# Tuning a minibinder against an acyl-CoA thioesterase

The target is an acyl-CoA thioesterase from Alphaproteobacteria.

Target sequence: MPADANPAGDIFGGWLMAHMDMAAGIVAARHCKGRAATVAVEAMKFLQPVRVGDEVSVYADLVQTGRTSMTIDVEAWRRDRTGDERSRVTQARFIFVALDAERRSRVIPRSESEDASNQSQ

Starting minibinder: MRIQVELTRPDGRRTRITFPVPDLPPEEAERLVEAVAERLERWLRLVPGVRIRRLAPDFLAFTEPAPGAGELREYRLRVRAVD

Structure prediction before any mutation:
């Protein structure tokens, strides 16, 4: 459980997940040129603990665009403040949906290089 | 450019989480920093017993219930845009 591995974050439940969600949300909002909201988190893996004093880097990568949805793989890596060791601590897949001004789902603008048929949502 | 979120525990020890973002003009970077802080505040409001004080658009303090009566354990959370 991530709670066992992150003394600073364990008190507040989902601390690391909140940061992963924010990182993915920035990628999603940039991609859809507007508001996006998290609708699902899938394939969650808790790999290693985070220790007090570690630095954590979060990386978000858009892997699929549907009609209104975006699938973003997110990884969190820690580094010991006194050493060069890096290890992956958590990874998950986040699903975002593009929203309009009324907070309803909206179609994501197609880029010139994307094929709309690749998108099932 | 990167966004850094730094949590300072009551004992002064810190945890930092960073993630990369596009390079942005200063005003846009400031708005992003504020949006990140606002999002973190929303997550914190889901935690039972936590009381939050927003000290600035990029900075908040929050407390958790302490075991002893009358003791408050204050955490501080600051968001920055860094290179």

Every structure and change in binding described here is a computer prediction, not a measurement.

## Step 1: F19L, Y75F and L77D

Phe19, on the binder's second strand, rests against the target's Ala23, Ile26 and Val58. On its fifth strand, Tyr75 grazes target Ile11 and Leu77 leans on target Trp15.

The variant comes out behind the starting design in the prediction and has no reliable docking position. Shrinking Phe19 or putting a charge beside the tryptophan could each spoil a hydrophobic contact, but their effects cannot be separated.

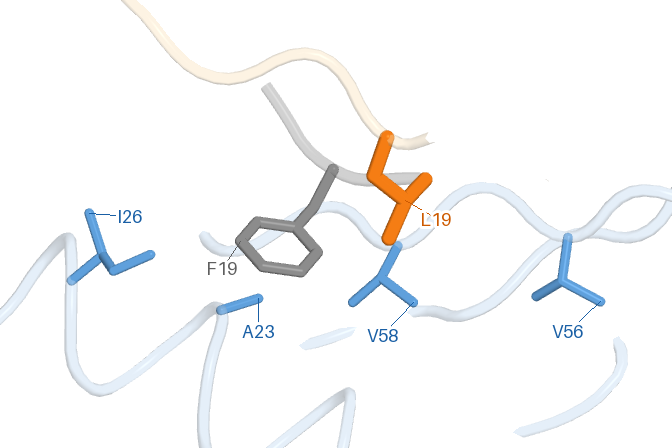
F19L, with the variant overlaid on the earlier pose, the old side chain gray, the new one orange, and target Ala23, Ile26, Val56 and Val58 blue. Only one of the repeated predictions is pictured each time, with dashes for its possible hydrogen bonds; the description keeps to bonds found in a majority of the models.

## Step 2: I17W, R39G and L44F

Binder Ile17, on the second strand, touches target His19 and Val56. In the binder's helix, Arg39 forms a salt bridge with target Asp21 and lies against Met22, while Leu44 brushes target Phe12.

This combination ranks lower, and its placement is uncertain. Tryptophan may crowd the interface, while glycine gives up the salt bridge and tends to loosen helices. The starting design remains the running best.

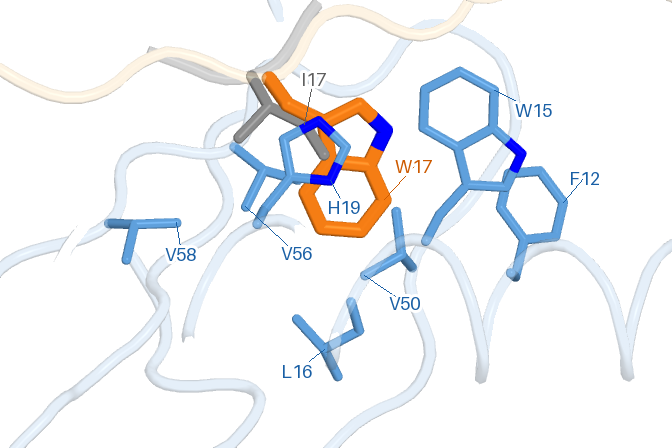
I17W among target Phe12, Trp15, Leu16, His19 and Val56.

## Step 3: R13S

Arg13, on the binder's second strand, lies against Val52 in a target loop.

The ranking hardly moves, so the change is dropped. Serine only skims Val52, suggesting that the longer side chain contributes little there.

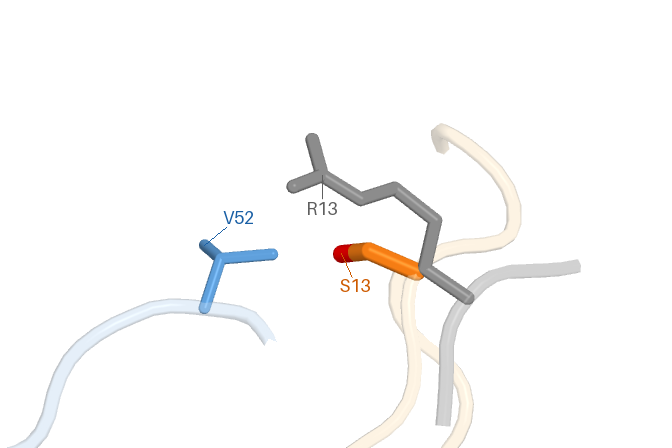
R13S beside target Val52.

## Step 4: R9E

Arg9, on the binder's first strand, makes glancing contact with target Ala8 and Val52.

Reversing its charge leaves the prediction level, and Arg9 stays. The glutamate settles against Val52, and binder Thr15 gains a hydrogen bond to the backbone of target Gly53, but these contacts bring no clear benefit.

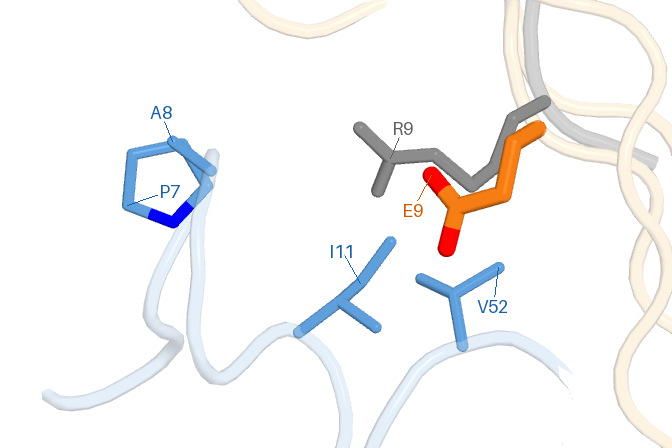
R9E near target Pro7, Ala8, Ile11 and Val52.

## Step 5: R2Q, L7K and P20Q

On the binder's first strand, Arg2 hydrogen-bonds to target Ser57 and Leu7 touches Trp15. Pro20, on the second strand, meets target Tyr59.

The result is a tie, and none of these is kept. Gln2 loses the hydrogen bond, Gln20 still touches Tyr59, and Lys7 keeps the Trp15 contact while adding a salt bridge to target Asp10. Gains and losses may cancel, or all may be minor.

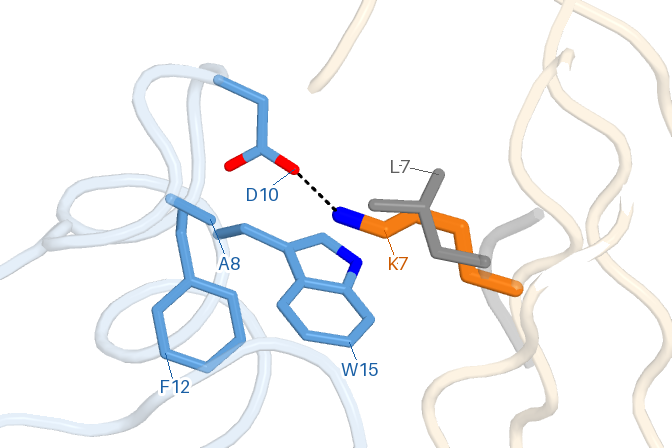
L7K with target Ala8, Asp10, Phe12 and Trp15.

## Step 6: V5S

Val5, on the binder's first strand, sits against His19 in a target helix.

The variant comes out far ahead in the prediction and becomes the running best. Ser5 touches and hydrogen-bonds to both target Trp15 and His19. The binder shifts, and its Arg14 gains a backbone hydrogen bond with target Gly53. Both target rings carry nitrogen, so a small hydroxyl side chain probably suits them better than valine's methyl groups while leaving room to settle in.

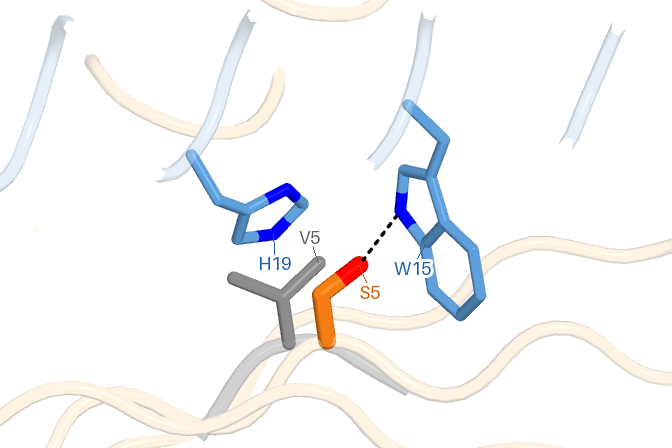
V5S next to target Trp15 and His19.

## Step 7: L40V

Leu40, in the binder's helix, contacts target His19 and Met22.

Valine ranks about the same, so leucine stays. Val40 touches target Trp15 and Ala18 instead, and binder Val36 picks up His19. The helix seems able to accommodate a smaller hydrophobic residue by redistributing its contacts.

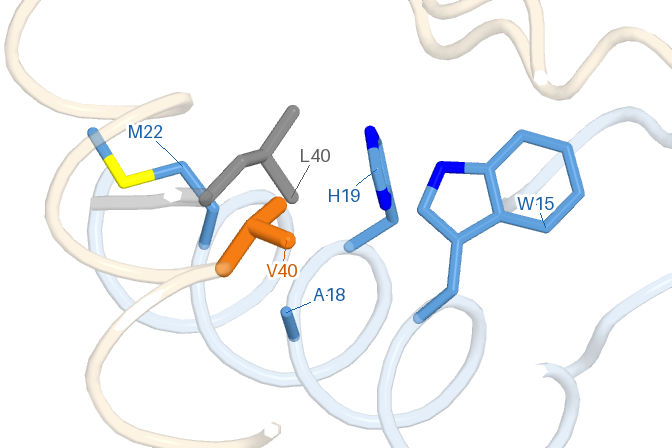
L40V facing target Trp15, Ala18, His19 and Met22.

## Step 8: S5N

Binder Ser5 hydrogen-bonds to target Trp15 and His19.

With asparagine, the design falls far behind in the prediction. Asn5 still touches both rings and bonds to Trp15, but the His19 bond is gone. Polarity alone appears insufficient, as the larger amide may not fit the geometry that serves the hydroxyl.

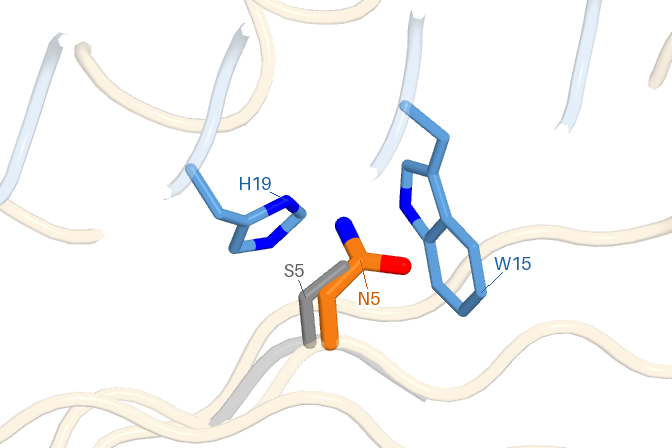
S5N alongside target Trp15 and His19.

## Step 9: L40R

Binder Leu40 lies against target His19 and Met22.

Arginine ranks much lower, with no dependable binding arrangement. A long, charged side chain is probably hard to bury on this largely hydrophobic face.

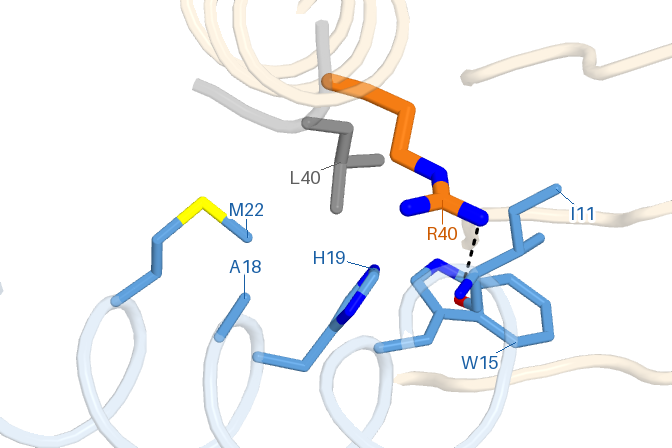
L40R with target Ile11, Trp15, Ala18, His19 and Met22.

## Step 10: S5H, L7Q and F19Y

Binder Ser5 bonds to target Trp15 and His19, and Leu7 touches Phe12 and Trp15. Binder Phe19 nestles among target His19, Ala23, Ile26 and Val58.

Together the changes land far behind in the prediction, and the complex is poorly defined. Histidine may be too big for position 5, but the other two changes add polar groups at hydrophobic contacts and could share the blame.

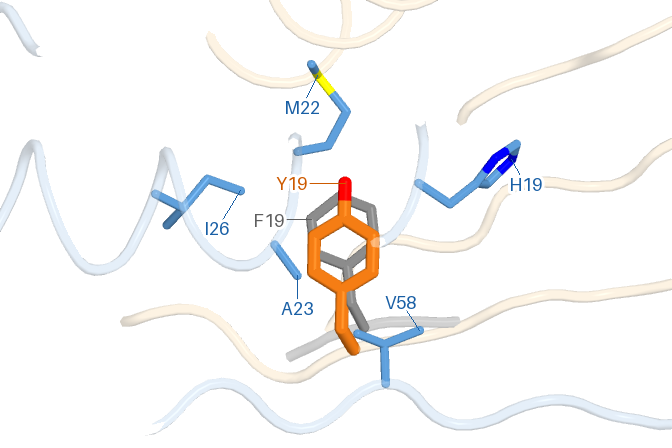
F19Y amid target His19, Met22, Ala23, Ile26 and Val58.

## Step 11: S5T, R13Y and V36T

Binder Ser5 bonds to target Trp15 and His19, Arg13 touches Val52, and Val36, in the binder's helix, touches target Met22.

The variant ranks far lower. All these contacts survive, including the hydrogen bonds at position 5, so they do not explain the drop. Threonine's extra methyl at 5 and the new hydroxyl at 36 are possible costs, though no change is isolated.

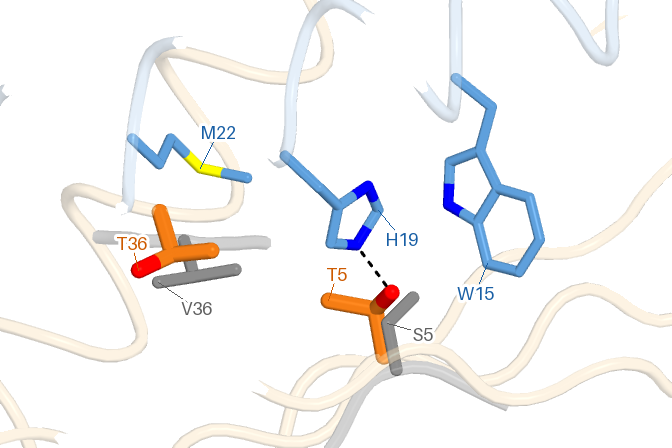
S5T and V36T with target Trp15, His19 and Met22.

## Step 12: F19N

The ring of binder Phe19 reaches target His19, Ala23, Ile26 and Val58.

Asparagine comes out behind in the prediction. It hydrogen-bonds to the side chain and backbone of target His19 and touches Met22, but loses Ala23, Ile26 and Val58. The new bonds apparently cannot replace the ring's cover of that hydrophobic patch.

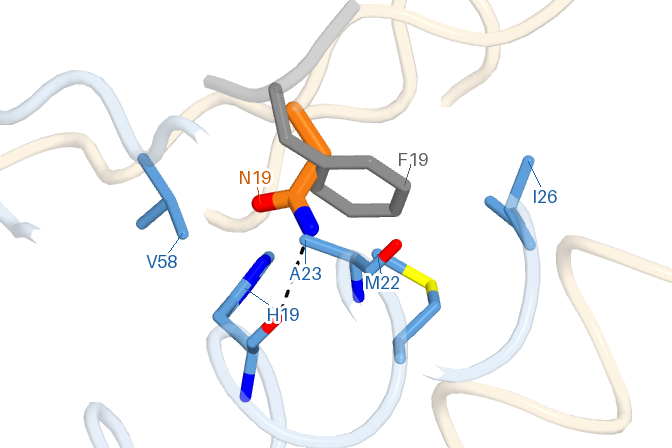
F19N near target His19, Met22, Ala23, Ile26 and Val58.

## Step 13: V36R, L40Y and Y75W

Binder Val36 and Leu40 both touch target Met22, with Leu40 also meeting His19. Binder Tyr75 just reaches target Ala8.

These larger residues rank well below the running best. Arg36 keeps Met22, Trp75 meets target Ile11, and Tyr40 spreads across target Trp15, Ala18, His19 and Met22, hydrogen-bonding to His19. However, the binder shifts, its Ser5 loses His19, and its Arg14 loses the backbone bond to target Gly53. The added bulk may push it out of a better fit.

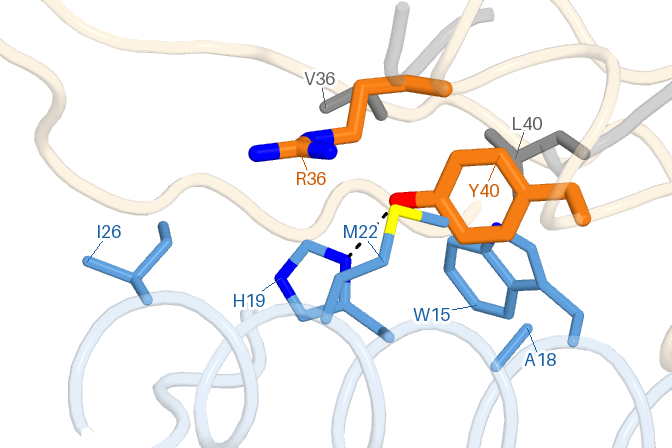
L40Y and V36R against target Trp15, Ala18, His19, Met22 and Ile26.

## Step 14: T15V, R39I and E64D

Binder Thr15, on the second strand, touches target Trp15 and bonds to the Gly53 backbone. Binder Arg39 pairs with target Asp21 and touches Ala18 and Met22. Glu64, on the binder's fourth strand, skims target Pro7, Ala8 and Ile11.

The prediction places this variant behind. Val15 touches Trp15 and Val52 but has no hydroxyl for Gly53, Ile39 keeps only Met22, and Asp64 makes no lasting contact. Losing the hydrogen bond, the salt bridge or both could be responsible.

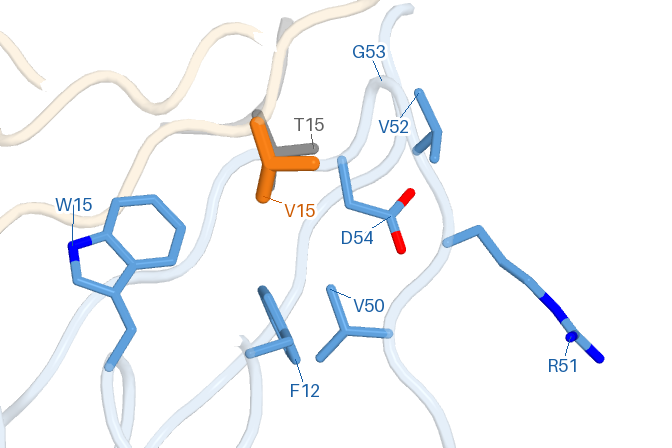
T15V with target Phe12, Trp15, Val52, Gly53 and Asp54.

## Step 15: R16N

Arg16, on the binder's second strand, makes backbone hydrogen bonds with target Asp54 and Val56 and a salt bridge with Glu55.

Asparagine draws level and is not adopted. Only the Val56 backbone bond remains, which suggests that the salt bridge is dispensable.

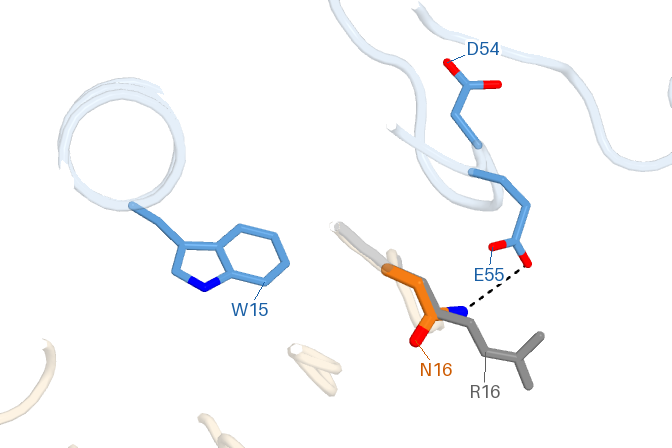
R16N near target Trp15, Asp54 and Glu55.

## Step 16: R9E, R16S and W43F

Binder Arg9 now touches target Val52, and Arg16 pairs with Asp54, Glu55 and Val56. Trp43, in the binder's helix, rests on target Ile11, Gly14 and Trp15.

The trio ranks higher and becomes the running best. Glu9 and Phe43 keep their predecessors' contacts, and Ser16 keeps the backbone bonds without the salt bridge. Binder Leu40 and Leu44 gain contacts with target Trp15, while Ser5 leaves that residue but holds His19. The smaller ring at 43 may let the helix seat better. R9E and a different change at 16 were neutral alone, but that does not single out W43F as the cause.

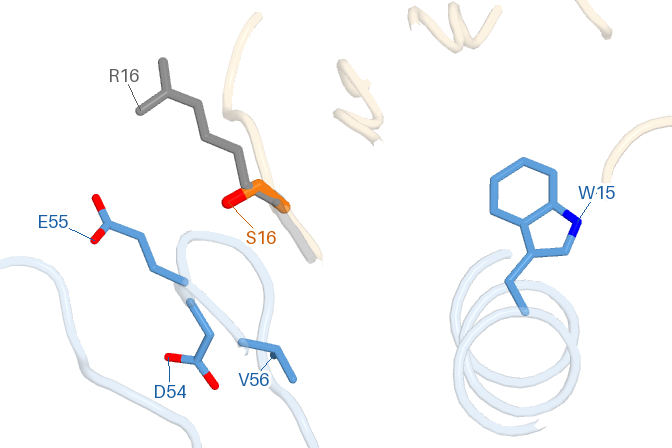
R16S beside target Trp15, Asp54, Glu55 and Val56.

## Step 17: S5I

In the running best, binder Ser5 touches and hydrogen-bonds to target His19.

Isoleucine comes out far behind in the prediction, with no convincing placement on the target. It is bulkier and cannot make the bond, which fits the idea that this site needs both a small side chain and a hydroxyl.

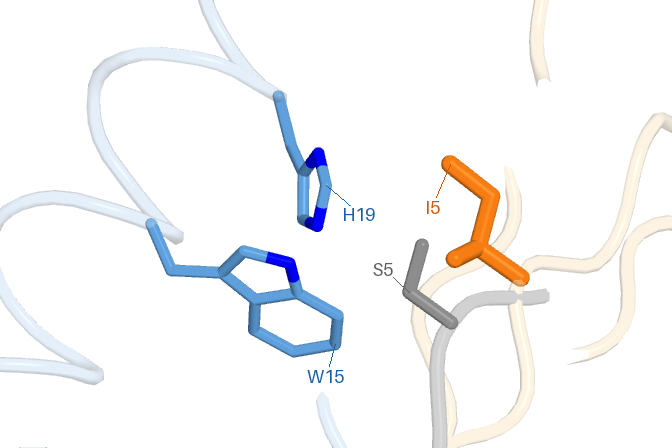
S5I by target Trp15 and His19.

## Step 18: L46R

Leu46, in the binder's helix, has no consistent contact with the target.

The ranking is essentially unchanged, so leucine stays. Arginine finds no partner either, and although a few contacts shuffle elsewhere, this position seems to lie outside the interface.

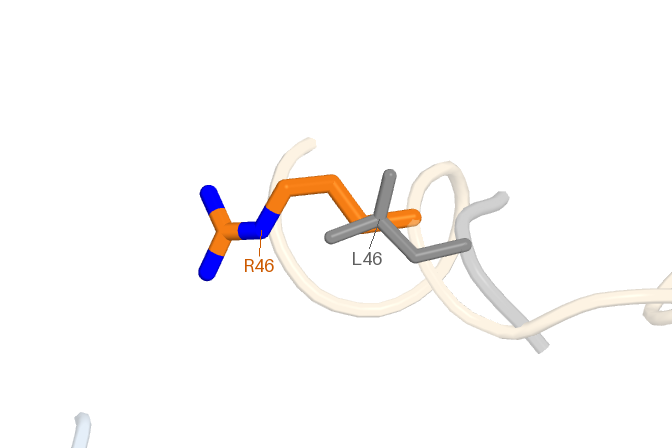
L46R, with no target residue close enough to show.

## What this target wants

The overall best is the design from step 16, carrying V5S, R9E, R16S and W43F. It ranks far above the start and has a confidently predicted interface.

Final sequence: MRIQSELTEPDGRRTSITFPVPDLPPEEAERLVEAVAERLERFLRLVPGVRIRRLAPDFLAFTEPAPGAGELREYRLRVRAVD

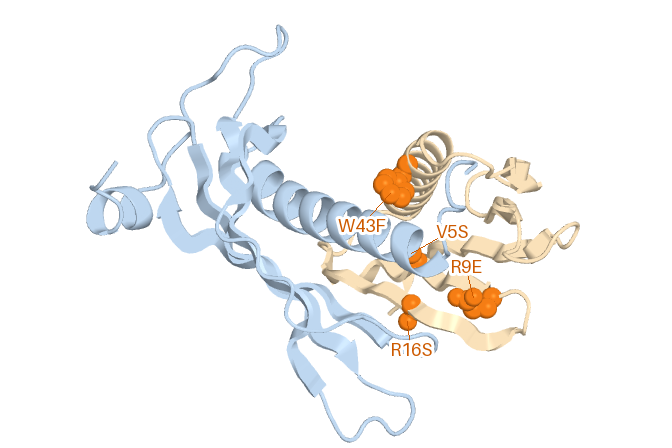
The final complex, with the target pale blue, the binder pale orange and side chains that differ from the start as orange spheres.

The predictions most clearly favor serine at binder position 5, hydrogen-bonded to target His19. Valine, asparagine and isoleucine all fare much worse there, as do combinations containing threonine or histidine.

They also favor a second strand that pairs with the target's backbone, through binder positions 16 and 18 to target Asp54, Val56 and Val58. Position 16 needs no positive charge. Along that strand, binder Phe19 covers target Ala23 and Val58 and does better than asparagine. Binder Ile17 fills the space by target Leu16 and Val56, and Thr15 bonds to target Gly53, though neither was changed alone.

On the binder's helix, the favored pattern is modest hydrophobic residues at 36 and 40, facing target Trp15, His19 and Met22, with leucine or valine accepted at 40. The best design also has Phe43 against target Ile11 and Trp15, and Arg39 paired with target Asp21, though the evidence for both comes from combined changes. Positions 9, 13 and 46 tolerated the single changes tried.

The predictions argue against extra bulk at position 5, a buried arginine at 40, and trading the ring at 19 for a small polar group. New hydrogen bonds are a poor bargain in these models when they displace the contacts that already seat the binder.